# Nanobody design against a Cyanophyceae VapC toxin

The target is a VapC family toxin of a type II toxin-antitoxin system from Cyanophyceae.

Target sequence: MSYVTTWCVITEACHILLKRTGTNAQQTFIHSLEIGAFEVFDLKVQDGKRISELMNQYSSLPMDLADASLIILAEHLGHGRILSVPAIKINHSVKRQKEE

Starting nanobody, numbered sequentially like the target: QVQLVESGGGLVQAGGSLRLSCAASGSLFNIYSMGWYRQAPGKQRELVATIKSDGSIEYADSVKGRFTISRDNAKNTVYLQMNSLKPEDTAVYYCRHVLIGRYAVIIYWGQGTQVTVSS

The predicted pose of the binder on its target:
């Protein structure tokens, strides 16, 4: 099992953690990235057209950039792309910290 | 805590058929795609077929017309029907599930099942 996320999601998580919990929680979350808890997928400028399409298609929800970025990532994986990710245990404690 | 378990591999003569199954043990949520990959000795793991949650399907060119991917959503099981098998189809076949979680994409791999096609 492996986890892949996007800088869009990380930015949203950091914003929530800083606003609701404080600097220490945000730094703890960033440290989890440094030690390889997640692989991070970079969006490209070329993904902008697809992002806009997704936001229009799901405008009633609505869909934010972080949501769209995960769908873009899944689309890259669905086209047979194999990401090389070390076998790293998922840190559910860090995940619960950033949600609280 | 999801484990993917492949079955249906084995030894078959060229021109024969096999049907692979991949069953998930545990709870699955927000499945984006399911697929089959294969790895022959000394080669890189390669795509064979994928099926997305919206029903769209992709095949590697080398298997088009011979292999058919399908799924049973009630059983969370994906199948690969392999017809007109050739010696070059000999490989370990892996299933992969891609799930969209709230903060990440989650990737599960099975342990693999051997397919050997004799001439």
């Amino acid at each position: 099992m492996s986890y892949v996320t996007t800088w869009c999601v990380i930015t949203e998580a950091c914003h929530i953690l800083l606003k609701r919990t404080g600097t220490n929680a945000q730094q703890t979350f960033i440290h989890s990235l440094e030690i390889g808890a997640f692989e991070v997928f970079d969006l490209k400028v070329q993904d902008g057209k697809r992002i806009s399409e997704l936001m229009n298609q799901y405008s009633s929800l609505p869909m934010d950039l972080a949501d769209a970025s995960l769908i873009i990532l899944a689309e890259h994986l669905g086209h047979g792309r194999i990401l090389s990710v070390p076998a790293i245990k998922i840190n559910h404690s860090v995940k619960r910290q950033k949600e609280e | 805590q999801v484990q993917l378990v492949e079955s249906g591999g084995g030894l078959v003569q060229a021109g024969g058929s096999l049907r692979l199954s991949c069953a998930a043990s545990g709870s699955l949520f927000n499945i984006y795609s399911m697929g089959w990959y294969r790895q022959a000795p000394g080669k890189q793991r390669e795509l064979v077929a994928t099926i997305k949650s919206d029903g769209s399907i992709e095949y590697a060119d080398s298997v088009k017309g011979r292999f058919t991917i399908s799924r049973d959503n009630a059983k969370n099981t994906v199948y690969l029907q392999m017809n007109s098998l050739k010696p070059e189809d000999t490989a370990v076949y892996y299933c992969r599930h891609v799930l969209i979680g709230r903060y990440a994409v989650i990737i599960y791999w099975g342990q693999g099942t051997q397919v050997t096609v004799s001439s």

All structures and binding effects described here are computed predictions, not measurements.

## Step 1: Val105→Trp

Val105→Trp, in the nanobody's CDR3, is predicted to diminish binding greatly. Val105 pairs its backbone with the target strand at Val4, while its side chain rests on the target's helical Leu73, Ala74 and Leu77. The variant cannot be placed reliably, probably because tryptophan is too bulky for the space between strand and helix. The starting design remains the incumbent, the best so far.

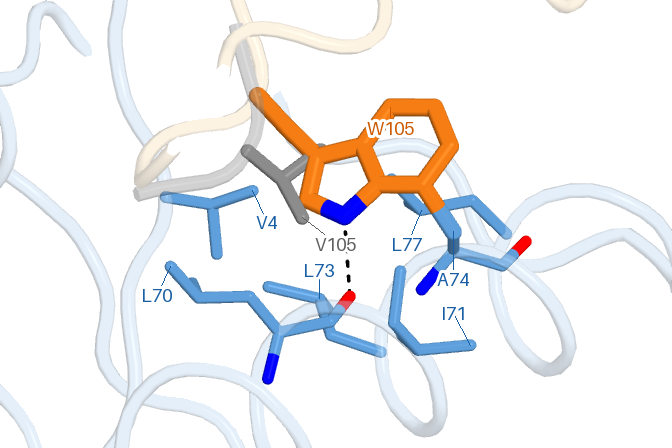
Val105→Trp near target Val4, Leu73, Ala74 and Leu77, with the old side chain gray, the new one orange and target residues blue. Throughout, dashed lines are the polar contacts of just the one model drawn; the text goes by what most predictions agree on, which may be fewer bonds.

## Step 2: Tyr103→Ile and Ala104→His

With Tyr103→Ile and Ala104→His, predicted binding is sharply reduced. In the incumbent's CDR3, Tyr103 makes a backbone hydrogen bond to target Thr5 and lies against target Val9 and Lys98, while Ala104 touches target Tyr3. The variant has no dependable pose, and either replacement could be responsible.

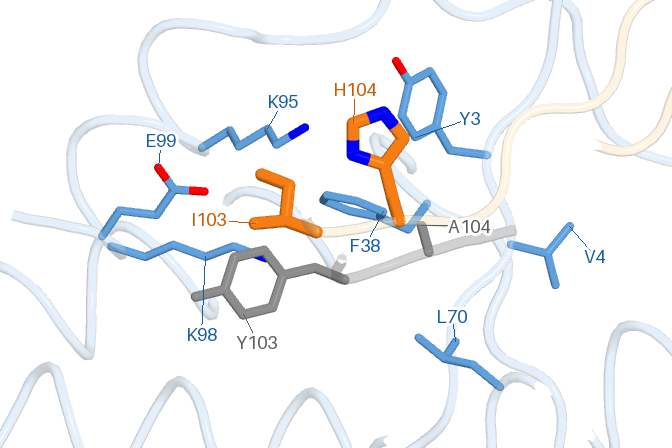
Tyr103→Ile and Ala104→His laid onto the earlier pose, near target Tyr3, Phe38 and Lys98.

## Step 3: Gly101→Glu and Ile106→Leu

The variant with Gly101→Glu and Ile106→Leu is predicted to bind much more weakly, and its position on the target is uncertain. CDR3's Gly101 only grazes target Leu70, whereas Ile106 sits against target Met1 and Tyr3. Glutamate may restrict the loop, or leucine may suit the paired strand less than β-branched isoleucine does.

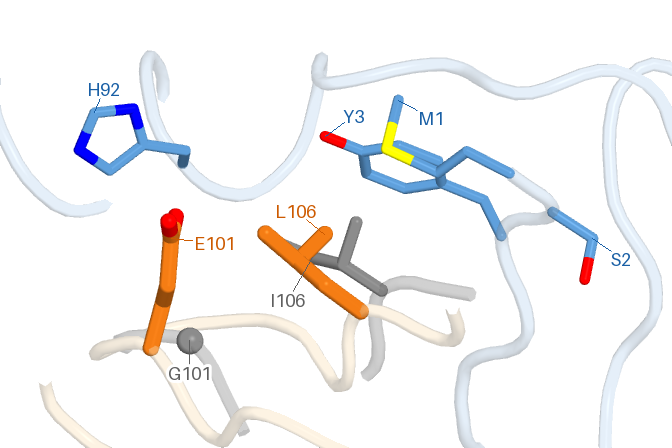
Ile106→Leu and Gly101→Glu, with target Met1, Ser2, Tyr3 and His92.

## Step 4: Val98→Leu and Tyr103→Ile

Val98→Leu and Tyr103→Ile together are predicted to boost binding, and this variant becomes the incumbent. CDR3's Leu98 meets target Leu77, as valine did. Ile103 keeps the contacts with target Thr5 and Val9 and trades target Lys98 for Phe38. The binder's Ile100 also reaches target Leu70, while its Tyr32 leaves target Glu75.

Better hydrophobic packing may explain the gain, though neither replacement can take sole credit. Since Ile103 is tolerated here, His104 is the likelier problem in step 2.

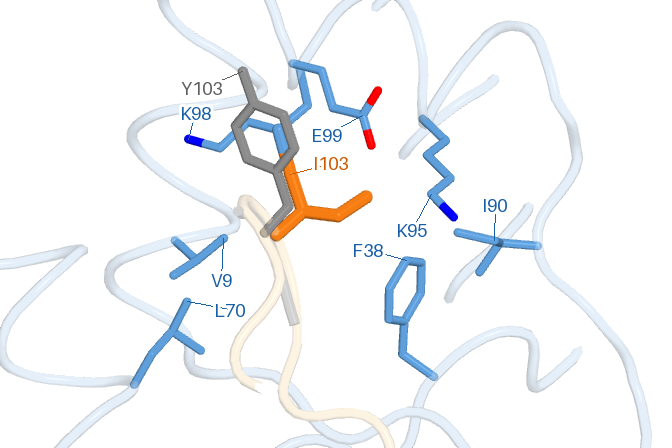
Tyr103→Ile, with target Val9, Phe38 and Lys98.

## Step 5: Ile103→His and Tyr108→Met

Predicted binding is greatly reduced by Ile103→His with Tyr108→Met, and no reliable pose emerges. Histidine brings polar atoms to the spot facing target Val9 and Phe38, and methionine removes the CDR3 ring that lies on target Met1. Either could disturb the packing.

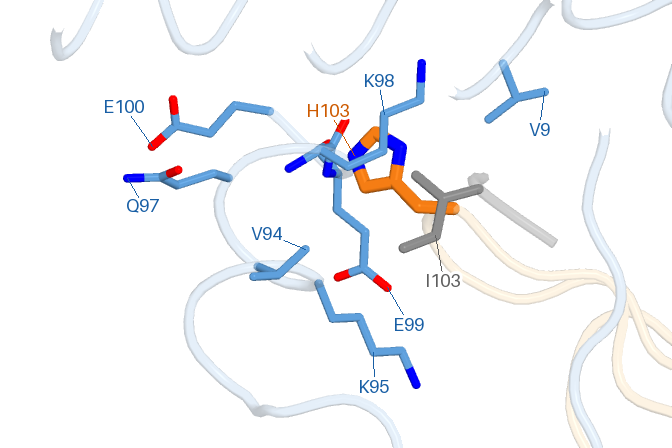
Ile103→His laid onto the earlier pose, near target Val9, Lys95 and Lys98.

## Step 6: Arg96→Tyr and Ile103→Tyr

Arg96→Tyr with Ile103→Tyr leaves predicted binding essentially unchanged, so the incumbent stays. At the base of CDR3, Arg96's hydrogen bond to the backbone of target Leu77 disappears, and Tyr96 finds no lasting partner. Tyr103 keeps target Thr5 and Val9, gives up Phe38, and both touches target Lys98 and hydrogen bonds to its backbone. Gains and losses may cancel.

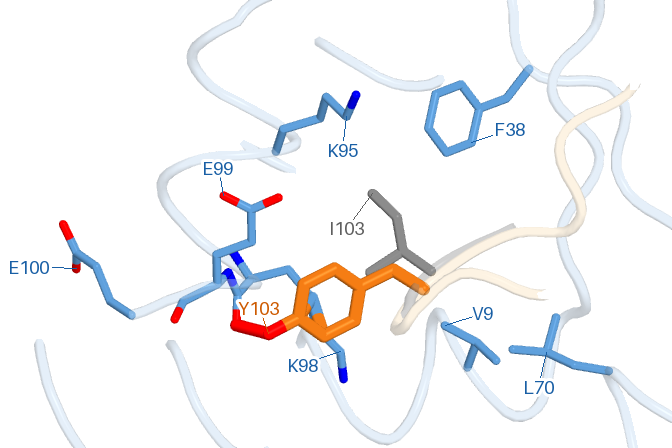
Ile103→Tyr, with target Val9, Phe38 and Lys98.

## Step 7: Ile103→Ser and Ile106→Asn

Ile103→Ser and Ile106→Asn are predicted to diminish binding severely, leaving no trustworthy pose. Both put polar groups where isoleucine covered greasy surface: target Val9 and Phe38 for position 103, and target Met1 and Tyr3 for 106. Losing that cover is a plausible cause.

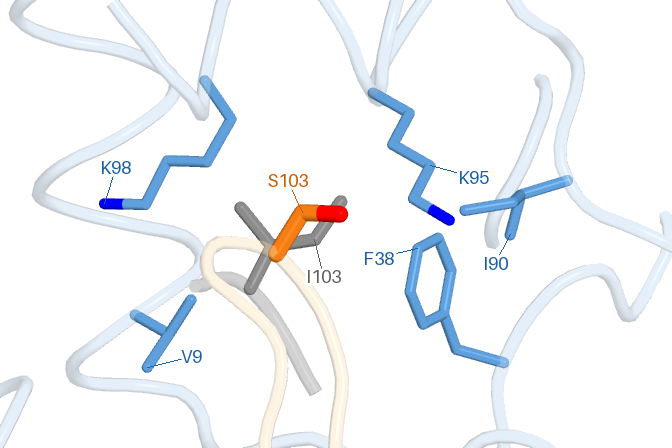
Ile103→Ser laid onto the earlier pose, near target Val9 and Phe38.

## Step 8: Val105→Ser and Ile107→Leu

Carrying Val105→Ser and Ile107→Leu, the nanobody is predicted to bind far more weakly and cannot be placed with confidence. The incumbent's Val105 and Ile107 pair with the backbone of target Val4 and Ser2, respectively, and both touch target Leu77. The replacements remove β-branching, which favors strands, and serine is also a poor match for the hydrophobic helix face.

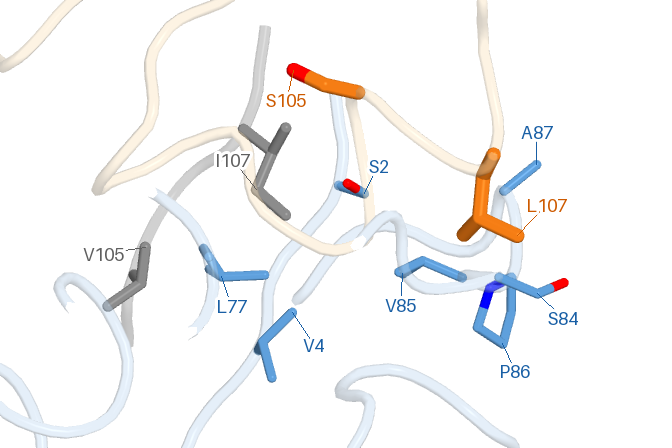
Val105→Ser and Ile107→Leu laid onto the earlier pose, near target Ser2, Val4 and Leu77.

## Step 9: Val105→Ala and Tyr108→Arg

After Val105→Ala and Tyr108→Arg, predicted binding is heavily reduced and the pose is again uncertain. Alanine would fill less of the space beside target Leu70, Leu73, Ala74 and Leu77, while arginine puts a charge by target Met1. Together with steps 1 and 8, this suggests a need for valine's size at 105, although only tryptophan is tested alone.

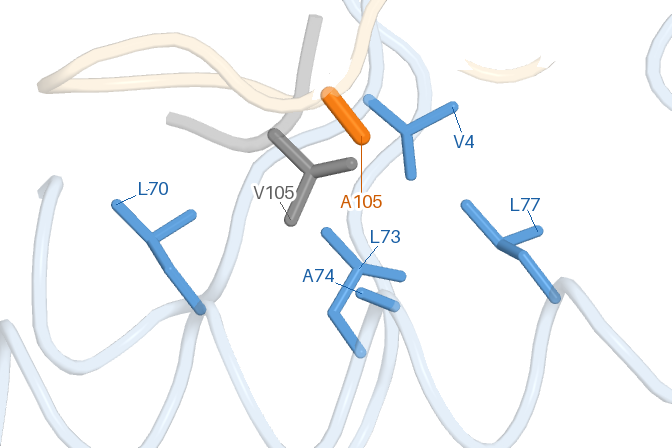
Val105→Ala, with target Val4, Leu70, Leu73, Ala74 and Leu77.

## Step 10: Gly101→Arg

Gly101→Arg is predicted to diminish binding. Like glycine, arginine only brushes target Leu70, and the binder's Val105 loses touch with target Ala74. The local contacts explain little, but glycine may give the loop a flexibility it needs.

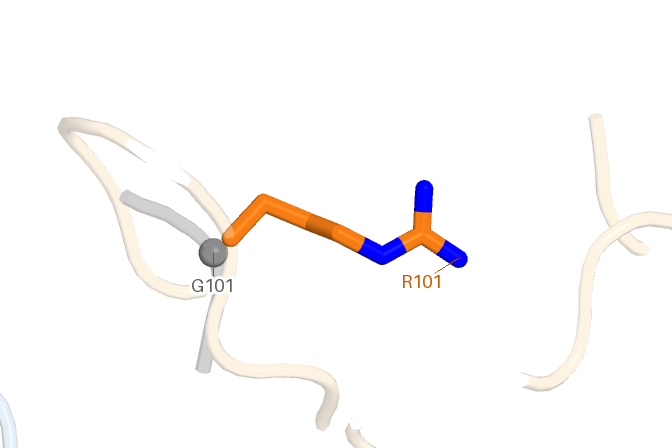
Gly101→Arg, with no target residue close enough to be drawn.

## Step 11: Leu98→Ser

With Leu98→Ser alone, predicted binding is reduced. Serine fails to hold leucine's contact with target Leu77, the pose shifts, and the binder's Ile100 parts from target Leu70. Position 98 appears to need a hydrophobic side chain that reaches the helix, as valine and leucine do.

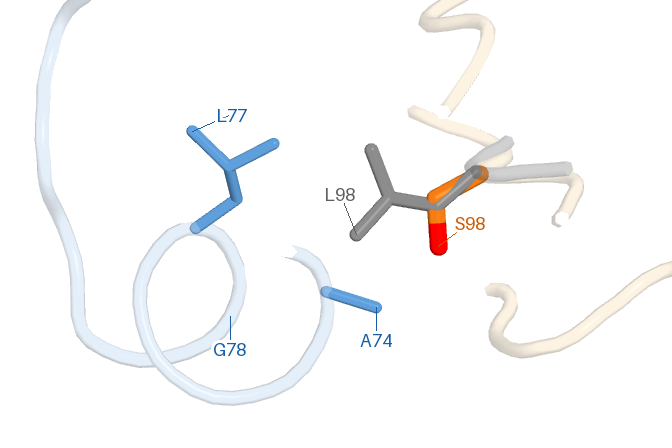
Leu98→Ser, with target Ala74, Leu77 and Gly78.

## Step 12: Ala104→Phe

The Ala104→Phe variant is predicted to bind more tightly and takes over as the incumbent. Alanine touched target Tyr3 and Phe38; the ring keeps both and adds target Thr5, plausibly covering this aromatic patch more fully. The more polar histidine of step 2 may suit it less well.

The pose also shifts. CDR1's Tyr32 meets target Glu75 and Ile82, and framework Tyr37 leaves target Gly80 and hydrogen bonds to target His79. The binder's Arg45 and Ile103 lose target Ile82 and Phe38, respectively.

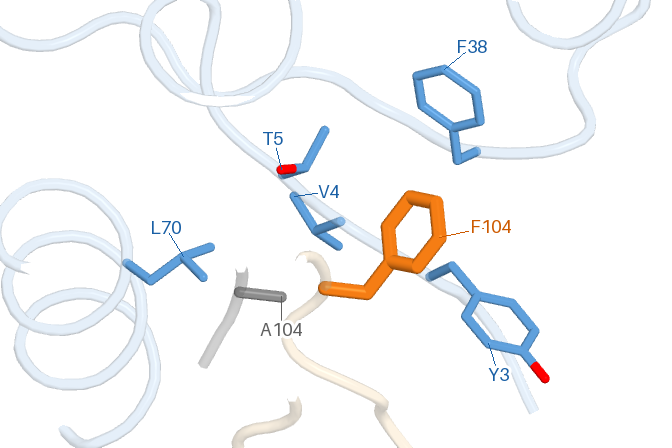
Ala104→Phe, with target Tyr3, Thr5 and Phe38.

## Step 13: Leu99→Glu and Ile100→Phe

Predicted binding is improved by Leu99→Glu with Ile100→Phe, and both are carried forward. Neither leucine nor glutamate at CDR3 position 99 has a persistent target contact. Phe100 keeps isoleucine's hold on target Leu70 and Ile71 and extends to target Ala74, Ile88 and Lys89. The binder's Tyr32 leaves target Glu75 and gains a hydrogen bond to the backbone of target Ala74. The ring's reach across helical surfaces is a likely contributor, but it is not isolated from Glu99.

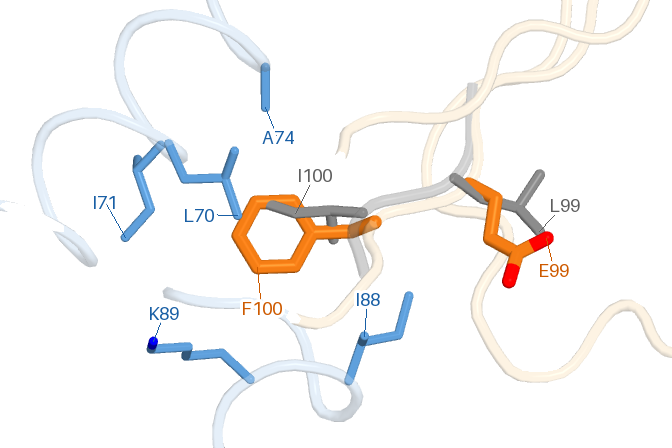
Ile100→Phe and Leu99→Glu, with target Leu70, Ile71, Ala74, Ile88 and Lys89.

## Step 14: Tyr32→Arg

Tyr32→Arg in CDR1 is predicted to diminish binding substantially. Tyrosine lay on target Ala74 and Ile82 and hydrogen bonded to the former's backbone; arginine keeps none of this. The binder's Tyr37 and Leu47 lose target His79, which its Ser33 and Lys52 now touch. A flexible, charged chain seems a poor substitute for a ring on this nonpolar surface.

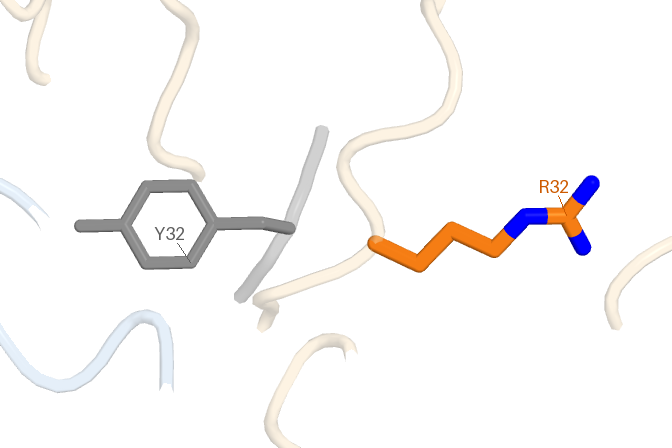
Tyr32→Arg, with the old binder laid onto the new pose and no target residue near enough to be drawn.

## Step 15: Lys52→Tyr and Phe100→Ile

Combining Lys52→Tyr and Phe100→Ile gives a design predicted to bind more weakly. In CDR2, Tyr52 preserves lysine's hydrogen bond to the backbone of target Gly78, but its packing moves from that residue to target Leu83. Ile100 retains only target Ala74, and the binder's Tyr32 loses its hydrogen bond. Thinner packing at 100 may matter, though Tyr52 could share the blame.

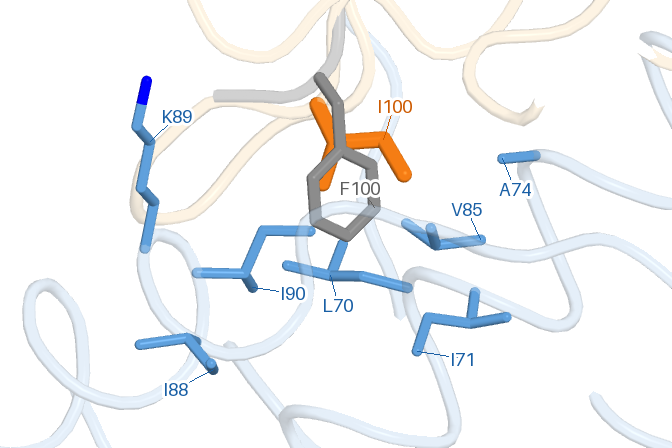
Phe100→Ile, with target Leu70, Ile71, Ala74, Ile88 and Lys89.

## Step 16: Tyr32→Ser and Gly101→Glu

Predicted binding is much reduced with Tyr32→Ser and Gly101→Glu. Ser32 scarcely reaches target Ala74 and Ile82 and lacks tyrosine's hydrogen bond, while Glu101 loses glycine's faint contact with target Leu70. New contacts elsewhere apparently do not compensate. Both positions also fare badly when changed alone to arginine, so both may contribute.

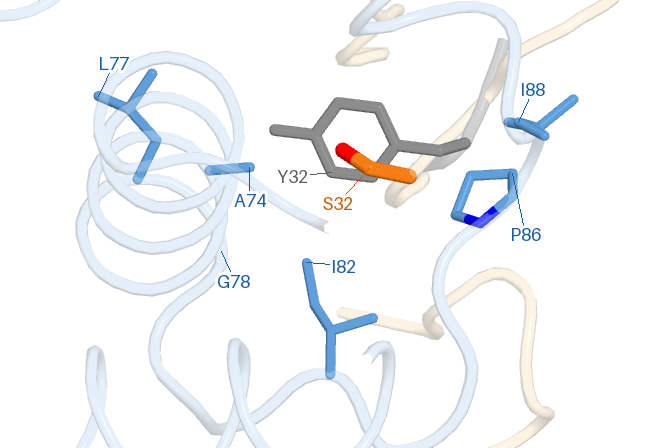
Tyr32→Ser, with target Ala74 and Ile82.

## Step 17: Phe100→Asp and Phe104→Tyr

Phe100→Asp and Phe104→Tyr are predicted to diminish binding drastically, with no credible pose. Aspartate puts a charge where the ring covered target Leu70, Ile71, Ala74 and Ile88, and tyrosine adds a hydroxyl near target Tyr3 and Phe38. Burying the charge looks more costly, but the effects are not separated.

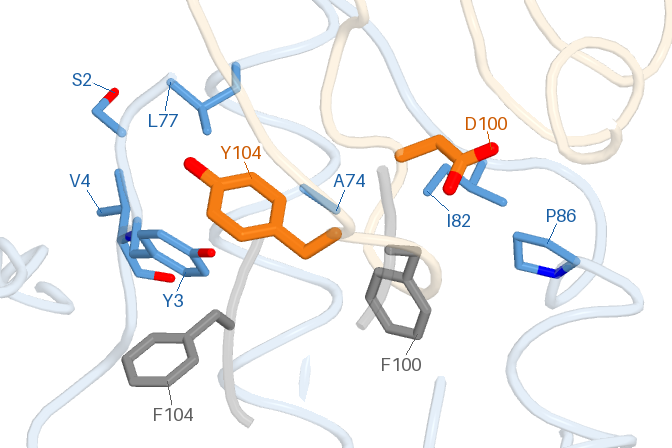
Phe104→Tyr and Phe100→Asp laid onto the earlier pose, near target Tyr3, Val4 and Ala74.

## Step 18: Tyr32→Arg and Ile103→Thr

The variant bearing Tyr32→Arg and Ile103→Thr is predicted to bind far more weakly, and its placement is unresolved. Arg32 again removes the ring from target Ala74 and Ile82, and threonine offers target Val9 less hydrophobic surface. Arg32 alone is very costly in step 14, so this says little about Thr103.

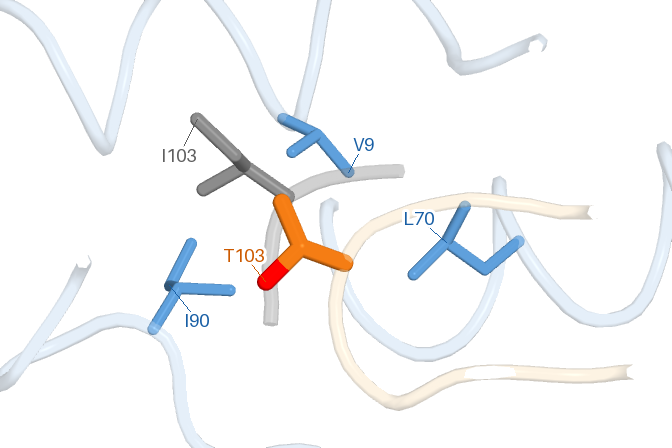
Ile103→Thr, with target Val9, Leu70 and Ile90.

## Step 19: Phe100→Leu and Phe104→Ala

With Phe100→Leu and Phe104→Ala, predicted binding is about the same, and the incumbent is kept. Leu100 touches only target Ile71. Ala104 keeps target Tyr3 and Phe38 but loses Val4 and Thr5, while the binder's Ile103 regains target Phe38. The contacts do not explain why so much lost packing costs so little, especially given step 12.

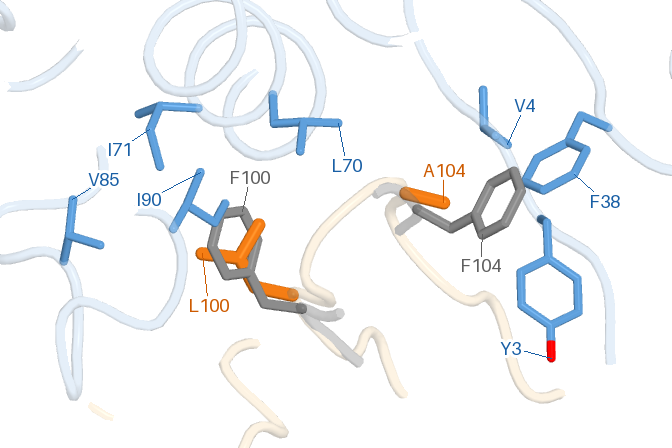
Phe100→Leu and Phe104→Ala, with target Tyr3, Phe38, Leu70 and Ile71.

## The resulting design

The best design comes from step 13 and carries Val98→Leu, Leu99→Glu, Ile100→Phe, Tyr103→Ile and Ala104→Phe. It is predicted to bind much more tightly than the start, with a confidently modelled interface.

Final sequence: QVQLVESGGGLVQAGGSLRLSCAASGSLFNIYSMGWYRQAPGKQRELVATIKSDGSIEYADSVKGRFTISRDNAKNTVYLQMNSLKPEDTAVYYCRHLEFGRIFVIIYWGQGTQVTVSS

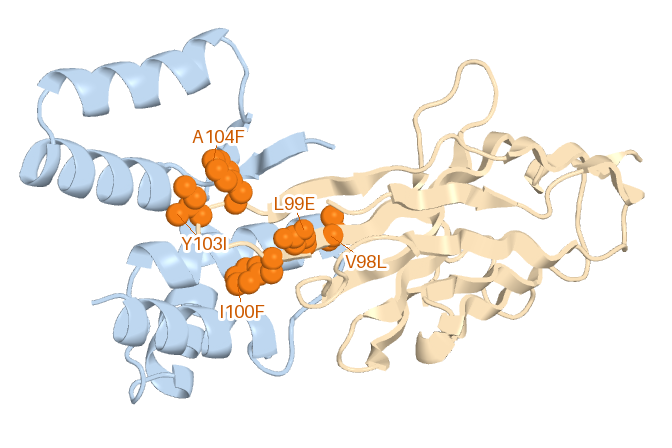
The whole final complex, with the target pale blue, the binder pale orange and side chains that differ from the start as orange spheres.

## What this target wants from a binder

The predictions favor a CDR3 whose positions 103, 105 and 107 hydrogen bond through their backbone to the target's Ser2–Thr5 strand, with hydrophobic side chains covering the neighboring Leu70–Leu77 helix. In the binder, they favor keeping Val105, Ile106, Ile107 and Tyr108, although the last three are only changed in combinations.

Binder position 98 favors leucine or valine against target Leu77, and 103 accepts isoleucine or tyrosine against target Val9. The best design has phenylalanine at 100 and 104, but leucine and alanine together do about as well, so nonpolar character appears more important there than a ring.

Outside CDR3, the predictions favor the binder's Tyr32 against target Ala74 and Ile82. Its Tyr37, Lys52 and Arg96 add hydrogen bonds around target Leu77–His79, though Arg96 may be dispensable.

They argue against great bulk or a small residue at binder position 105, replacing Gly101 with a charged residue, arginine or serine at 32, and small polar or charged side chains on the target's hydrophobic patches.